The target, a HicB-family antitoxin from Actinomycetes, poses a problem of mixed chemistry. Its site joins strands bearing a tryptophan and polar groups to a helical surface where methionines and a leucine lie among acidic residues. A binder has to cover the greasy parts without stranding the polar ones. All structures and binding outcomes here were predicted by computer, and none was measured.

Target sequence: MSTFSAVATREGKWWVVDVEGVGTTQGRTTAEAQEMAEDLVAAMKEIEPDKIVLDISFRLPADLVVVYEDARDKQRKAEEAQRTASAASRTLVRRVLAAGLSKRDAARVLGLSPQRISQLTAEPG

Starting minibinder, 73 residues: MYYRSIDSMLILFKKAAKGRSRDQRERIEELLEQLEEISKEFSRPGPNDDDPDEVFPKLYEIYRALRKLLREE

Folding the sequences together gives this model.
């Protein structure tokens, strides 16, 4: 296996792929760009395509990087909040049941479905 | 940026010509002429910037043809 690194940047409707130490090629989609870059490496280095590991970093235009990073950060924070809320819900249900309420009563009091109560009490820690 | 793709193709043309029959070298030279025409068309100074969406489809087709010739042997 031979490993190569590349950086792809957007120019118009095309991805331009610069493969380190090999050369430059292009593709209209990331999939096409990957295929074209692997083919370029195979031709330039005379290596069979299935022996090539090519790592392409696809870059956004600089003005969109800030927008992308903000969106990604917000999504990451939402996922963390969801995990935290799920853990808090499991704790709540556990404590309500430990206080002596039936699952049916807990579901009514907490505004949850019986299925959700079962999910929250069945998940492994 | 498209000019670096042209440089890569020029290197491939040189490699493709090695050890090939006269007939295959002539076919490769035809593709090289097409590449040179594209290079002239899109290297001219002027009010129109070189448009990647005009340049890359032409380069892509030449590359596909060259790739096909490289794989015939």
């Amino acid at each position: 296996m031979s490993t190569f690194s590349a950086v792809a940047t957007r120019e118009g409707k095309w991805w331009v792929v610069d493969v380190e130490g090999v050369g430059t090629t292009q593709g209209r989609t990331t999939a096409e760009a990957q295929e074209m870059a692997e083919d370029l490496v195979a031709a330039m280095k005379e290596i069979e395509p299935d022996k090539i590991v090519l790592d392409i970093s696809f870059r956004l235009p600089a003005d969109l990087v800030v927008v992308y990073e903000d969106a990604r950060d917000k999504q990451r924070k939402a996922e963390e909040a969801q995990r935290t809320a799920s853990a808090a819900s499991r704790t709540l249900v556990r404590r309500v049941l430990a206080a002596g309420l039936s699952k049916r009563d807990a579901a009514r009091v907490l505004g949850l479905s019986p299925q959700r109560i079962s999910q929250l009490t069945a998940e492994p820690g | 940026m498209y000019y670096r793709s042209i440089d890569s193709m020029l290197i491939l043309f040189k490699k493709a010509a090695k050890g090939r029959s006269r007939d295959q070298r002539e076919r490769i030279e035809e593709l090289l002429e097409q590449l040179e025409e594209i290079s002239k068309e899109f290297s001219r100074p002027g009010p129109n910037d070189d448009d990647p969406d005009e340049v890359f489809p032409k380069l892509y087709e030449i590359y596909r043809a060259l790739r096909k010739l490289l794989r015939e042997e």

The binder began with its first helix lying across the target's Thr24, Gln26, Ala43 and Met44. Its third helix ran from the target's Lys13 and Trp14 to Met36 and Asp39. This was the first working design, and every swap was made in the binder.

## Trial 1: Positions 53 and 56

Swapping aspartate 53 to glutamine and phenylalanine 56 to leucine was predicted to diminish binding. In the third helix, Asp53 had hydrogen-bonded to the target's Lys13 backbone, while Phe56 rested on its Trp14, Val16 and Gln26. The variant could not be placed reliably, so its contacts were unknown.

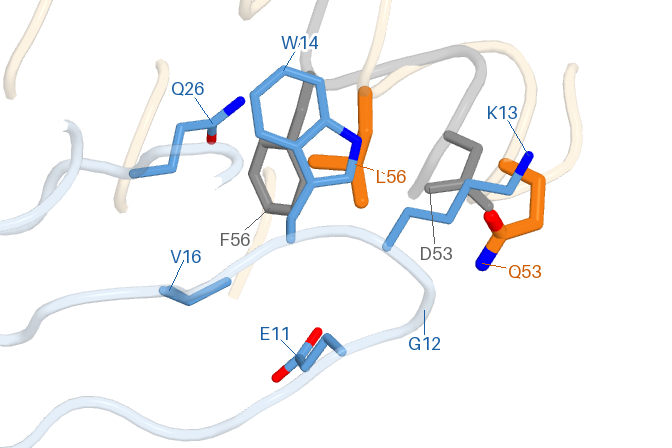
Aspartate 53 to glutamine and phenylalanine 56 to leucine, with old side chains gray, new ones orange, and target residues including Lys13, Trp14 and Gln26 blue. Only one of the repeated predictions is pictured each time, with dashes for its possible hydrogen bonds; the discussion ignores those that don't recur across predictions.

## Trial 2: Positions 8 and 57

With serine 8 to histidine and proline 57 to tyrosine, the design was expected to be a weaker binder. The serine, in the first helix, had hydrogen-bonded to the target's Thr24 backbone, and the proline, in the third, had leaned on its Trp14. The larger replacements may have crowded the interface, but no dependable arrangement emerged to show this.

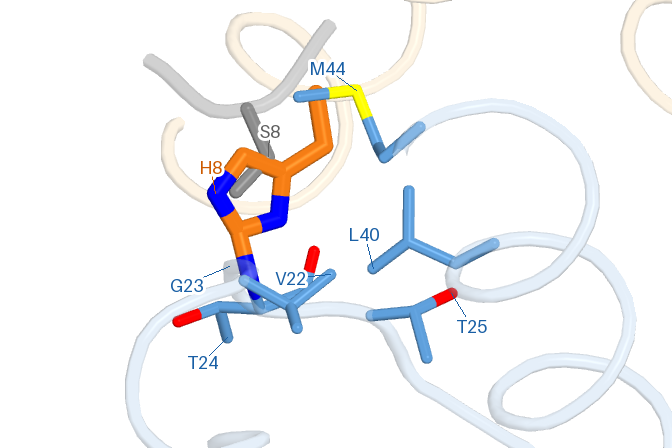
Serine 8 to histidine, near the target's Gly23, Thr24 and Leu40.

## Trial 3: Positions 12 and 53

Swapping leucine 12 to glutamate and aspartate 53 to glycine made the design less likely to bind, by the model. The first-helix leucine had covered the target's Ala43 and Met44, a nonpolar patch probably unsuited to a charge. Glycine may also have loosened the third helix, though the complex was too uncertain to support either explanation.

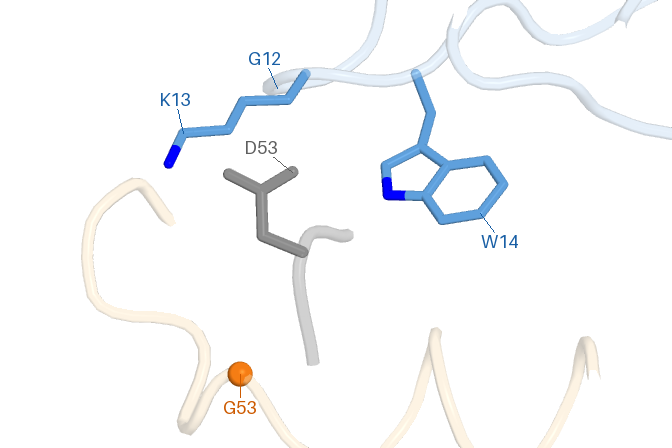
Aspartate 53 to glycine, overlaid on the earlier design's pose beside the target's Gly12, Lys13 and Trp14.

## Trial 4: Positions 8 and 57

After serine 8 to threonine and proline 57 to glycine, the modelled interface improved. Threonine kept the hydrogen bond to the target's Thr24 backbone and, with its extra methyl group, also nestled against the target's Gly23, Thr24 and Leu40.

Glycine only grazed the target's Trp14, but the binder's Asp53 gained packing and a backbone hydrogen bond there, while the binder's Pro52 left the target's Glu11. Either swap could have supplied the benefit, and both entered the working design.

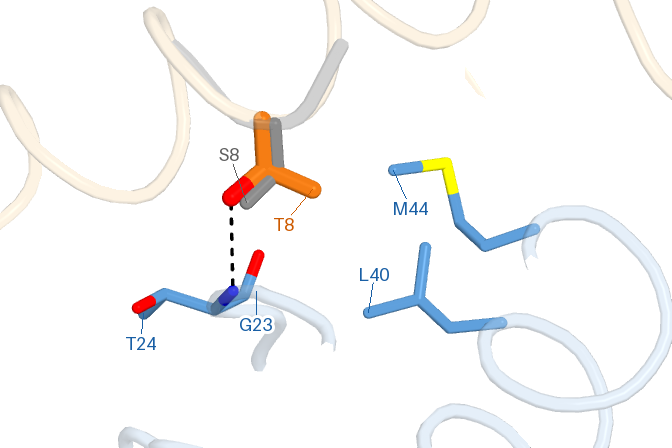
Serine 8 to threonine, among the target's Gly23, Thr24, Leu40 and Met44.

## Trial 5: Position 5

Serine 5 to valine, in the first helix, was predicted to boost binding greatly. A hydrogen bond to the target's Gln26 gave way to packing against its Thr24 and Thr25, and Gln26 found a new partner in the backbone of the binder's Phe56. Valine thus seemed to bury more strand surface without leaving that polar group unpaired. The swap was carried forward.

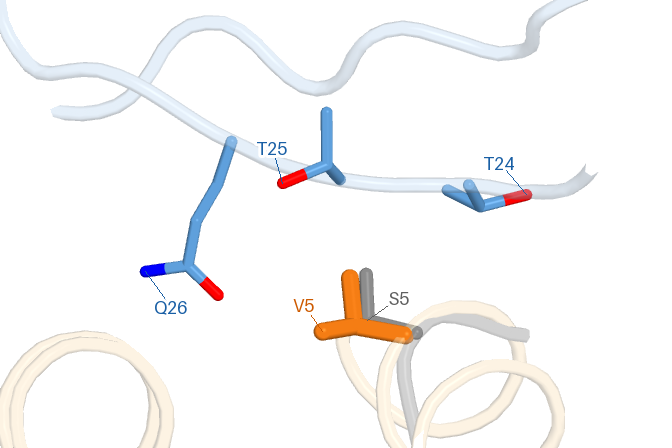
Serine 5 to valine, beside the target's Thr24, Thr25 and Gln26.

## Trial 6: Positions 53 and 56

Aspartate 53 to glutamine and phenylalanine 56 to leucine were repeated on the new working design, and the modelled interface deteriorated. Glutamine bonded to the backbone of the target's Glu11 and Lys13 but lost aspartate's contacts with its Trp14. Leucine kept most of phenylalanine's partners, missing only the target's Glu11. Poorer enclosure of the tryptophan was one plausible cause.

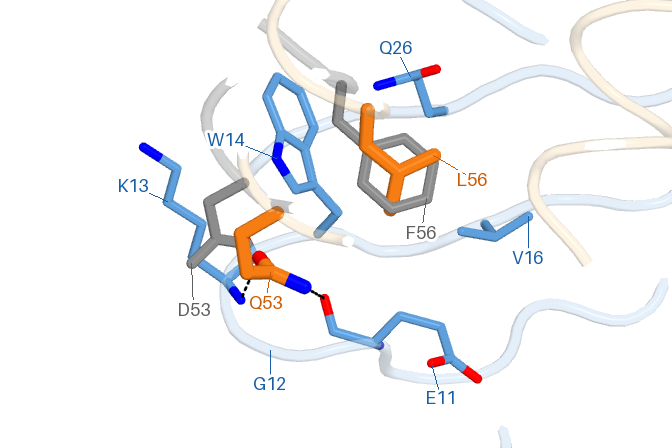
Aspartate 53 to glutamine and phenylalanine 56 to leucine, with the target's Glu11, Lys13, Trp14 and Gln26.

## Trial 7: Positions 2 and 63

Tyrosine 2 to phenylalanine with tyrosine 63 to methionine was expected to give a weaker binder. Position 2 had no lasting target contact in either form. In the third helix, Tyr63 had hydrogen-bonded to the target's Asp39 and Leu40 backbone, whereas methionine kept only the packing against its Met36. The missing hydroxyl was a likely cost.

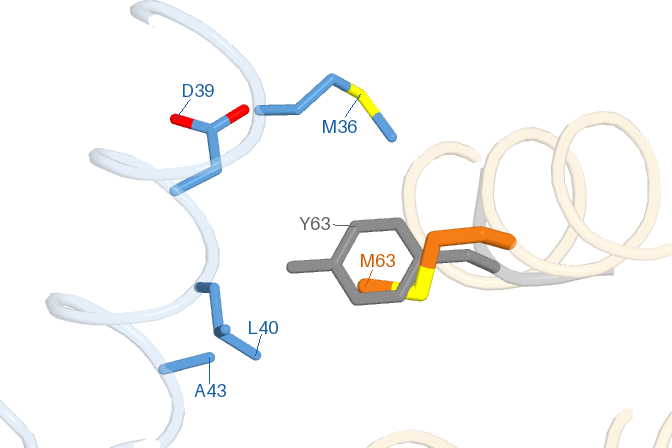
Tyrosine 63 to methionine, facing the target's Met36, Asp39 and Leu40.

## Trial 8: Position 17

Alanine 17 to arginine left predicted binding about the same. Neither side chain engaged the target steadily from this part of the first helix, and alanine was retained.

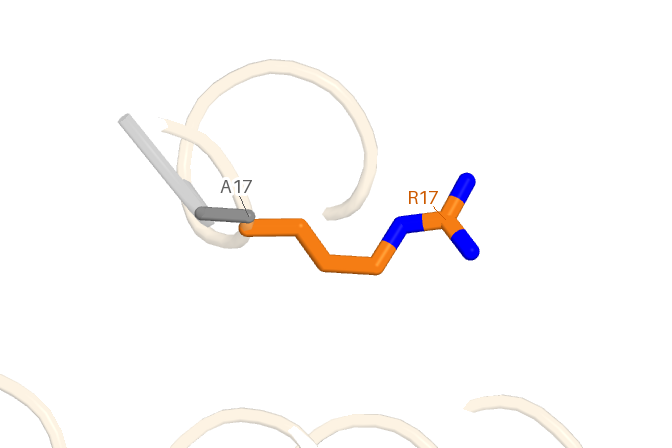
Alanine 17 to arginine, with no target residue near enough to draw.

## Trial 9: Positions 2 and 56

With tyrosine 2 to arginine and phenylalanine 56 to glutamate, the design was far less likely to bind, by the model. Position 2 stayed out of the interface. Glutamate formed a salt bridge with the target's Arg28 and a hydrogen bond to its Trp14, but abandoned its Glu11, Val16 and Gln26.

The binder shifted, and its Arg4 and Val5 lost their packing on the target's Thr24. The new polar contacts apparently could not repay the loss of the aromatic ring's fit.

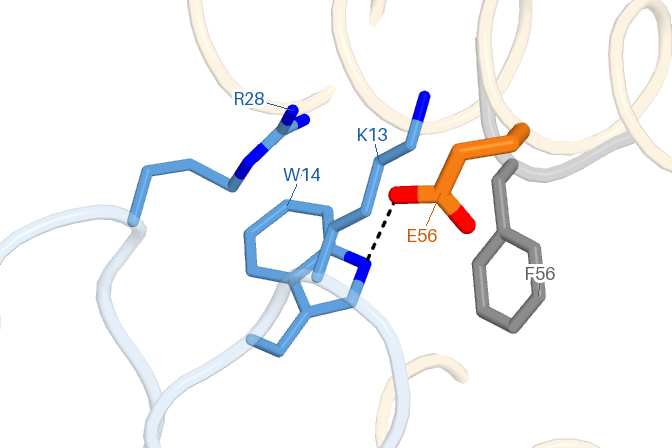
Phenylalanine 56 to glutamate, with the old binder overlaid on the new pose near the target's Lys13, Trp14 and Arg28.

## Trial 10: Positions 12 and 64

Together, leucine 12 to methionine and arginine 64 to asparagine were predicted to diminish binding. Methionine kept leucine's contacts and also reached the target's Leu40, while position 64 only brushed its Met36 before and after. However, the binder's Tyr63 let go of the target's Asp39 and bonded to the target's Met36 backbone instead. That rearrangement may have outweighed the added packing.

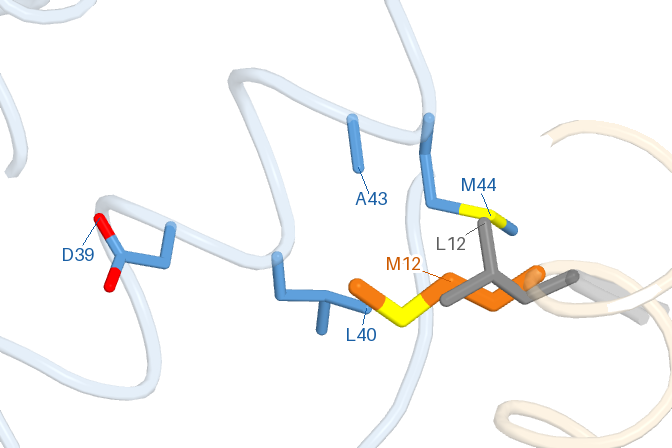
Leucine 12 to methionine, by the target's Leu40, Ala43 and Met44.

## Trial 11: Position 1

Methionine 1 to asparagine left the modelled interface essentially unchanged, and was not kept. This loop residue bonded to the target's Glu11 through its own backbone in both versions, which probably made the side chain unimportant.

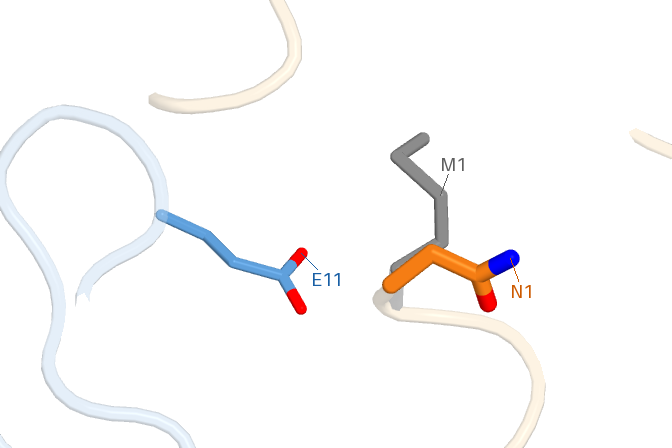
Methionine 1 to asparagine, next to the target's Glu11.

## Trial 12: Position 8

Threonine 8 to tryptophan was expected to make a much weaker binder. The ring reached the target's Val22 and Met44, but the hydrogen bond to its Thr24 backbone and the contact with its Leu40 vanished. The binder's Val5, Leu12 and Tyr63 each lost a packing partner too, suggesting that the ring was too bulky for this spot.

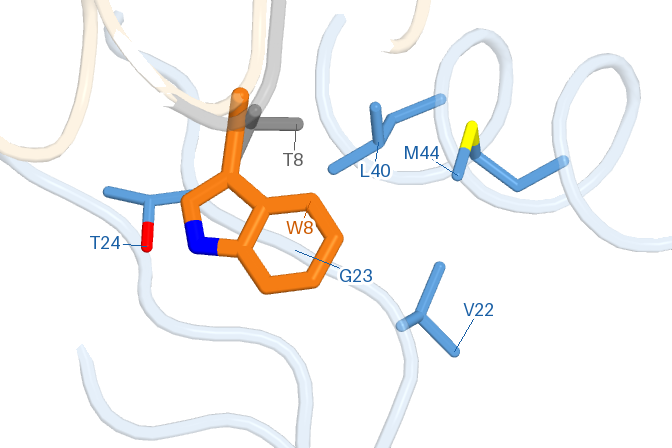
Threonine 8 to tryptophan, amid the target's Val22, Thr24, Leu40 and Met44.

## Trial 13: Positions 63 and 64

On swapping tyrosine 63 to leucine and arginine 64 to tyrosine, the modelled interface deteriorated. Leucine, like methionine earlier, touched the target's Met36 but offered no hydrogen bonds to its Asp39 or Leu40. The new tyrosine found no steady partner, plausibly because one step along a helix turns a side chain about 100 degrees.

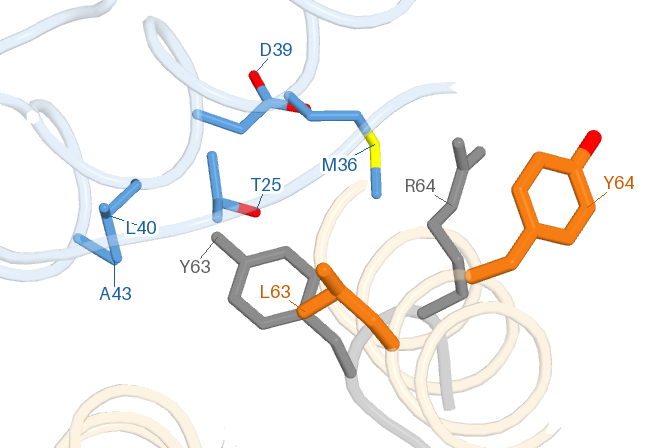
Tyrosine 63 to leucine and arginine 64 to tyrosine, near the target's Met36, Asp39 and Leu40.

## Trial 14: Position 33

After glutamate 33 to alanine, the design was about as likely to bind, by the model. This second-helix position made no regular contact with the target either way, and glutamate stayed.

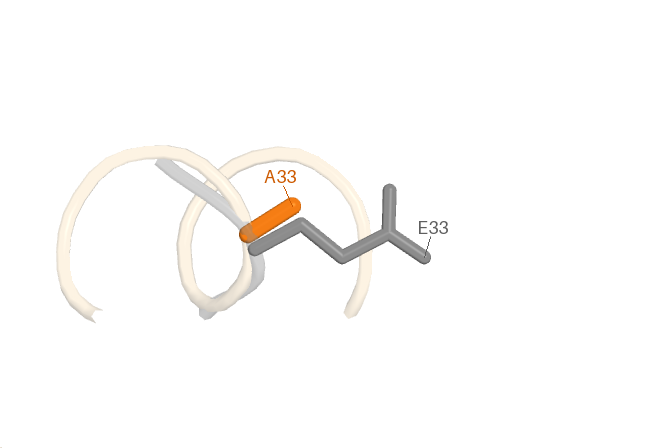
Glutamate 33 to alanine, too far from the target for any of its residues to appear.

## Trial 15: Position 71

Arginine 71 to lysine was predicted to have little effect on binding. In the working design, this arginine late in the third helix only skimmed the target's Asp39, whereas lysine formed a salt bridge with it. Exposed ion pairs often gain little against water, which may explain the result. The swap was not adopted.

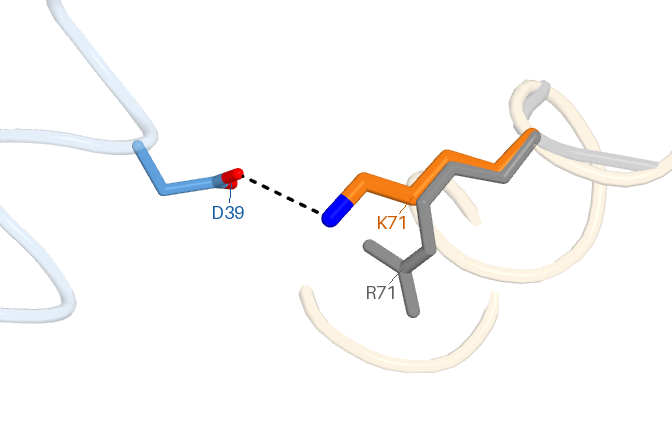
Arginine 71 to lysine, opposite the target's Asp39.

## Trial 16: Position 4

Arginine 4 to lysine, in the first helix, was expected to give an equally strong binder, or nearly so. Lysine still lay against the target's Thr24 but lost the salt bridge to its Asp18, suggesting that this pairing contributed little. The working design kept arginine.

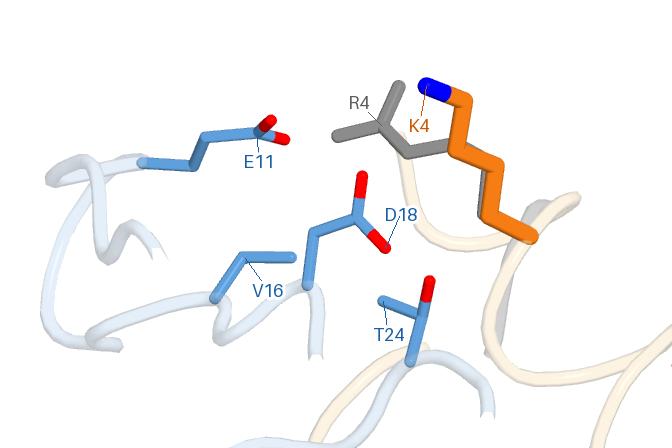
Arginine 4 to lysine, with the target's Asp18 and Thr24.

## Trial 17: Position 11

With isoleucine 11 to valine, the modelled interface held steady. Both first-helix side chains reached the target's Met44, so isoleucine's extra carbon appeared dispensable. The swap was not carried forward.

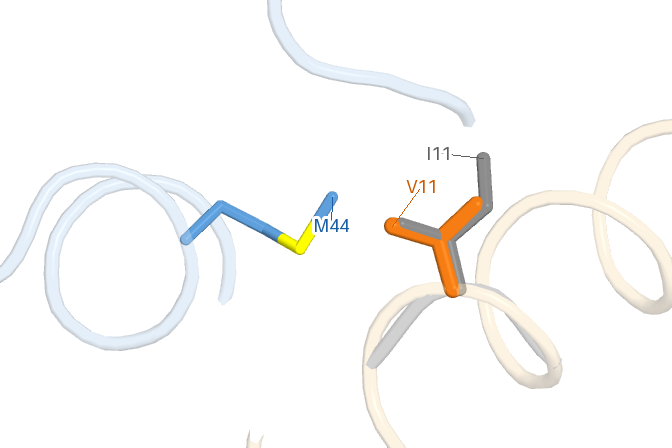
Isoleucine 11 to valine, against the target's Met44.

## What this target wants from a binder

The best design came from trial 5 and combined serine 5 to valine, serine 8 to threonine and proline 57 to glycine. Its interface was modelled with confidence, and it was expected to be a far stronger binder than the start.

Final sequence: MYYRVIDTMLILFKKAAKGRSRDQRERIEELLEQLEEISKEFSRPGPNDDDPDEVFGKLYEIYRALRKLLREE

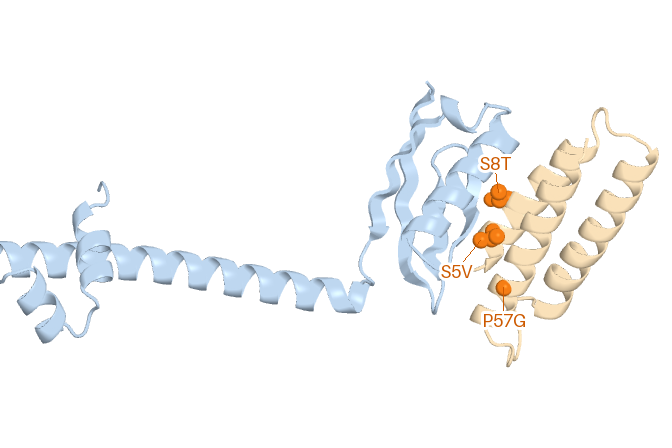
The whole final complex, with the target pale blue, the binder pale orange, and side chains that differ from the start as orange spheres.

In the binder's first helix, the predictions favored compact, branched side chains against the target's strand around Thr24. Valine at position 5 was the only gain isolated to one swap, while threonine at position 8 offered both packing and a hydrogen bond. Nonpolar residues at positions 11 and 12 covered the target's Met44.

In the third helix, they favored Asp53 and an aromatic Phe56 around the target's Trp14, and a Tyr63 able both to pack and to hydrogen-bond at the target's Asp39. The binder's Tyr60 and Arg67 added contacts to the target's Glu32 and Asp39, respectively, but were never varied, and its Gly57 was never tested alone.

The predictions argued against bulk at binder position 8 and, on the less certain evidence of paired swaps, against acidic residues at 12 or 56 and purely nonpolar ones at 63. Adding or removing a peripheral salt bridge, or changing residues away from the interface, made little predicted difference.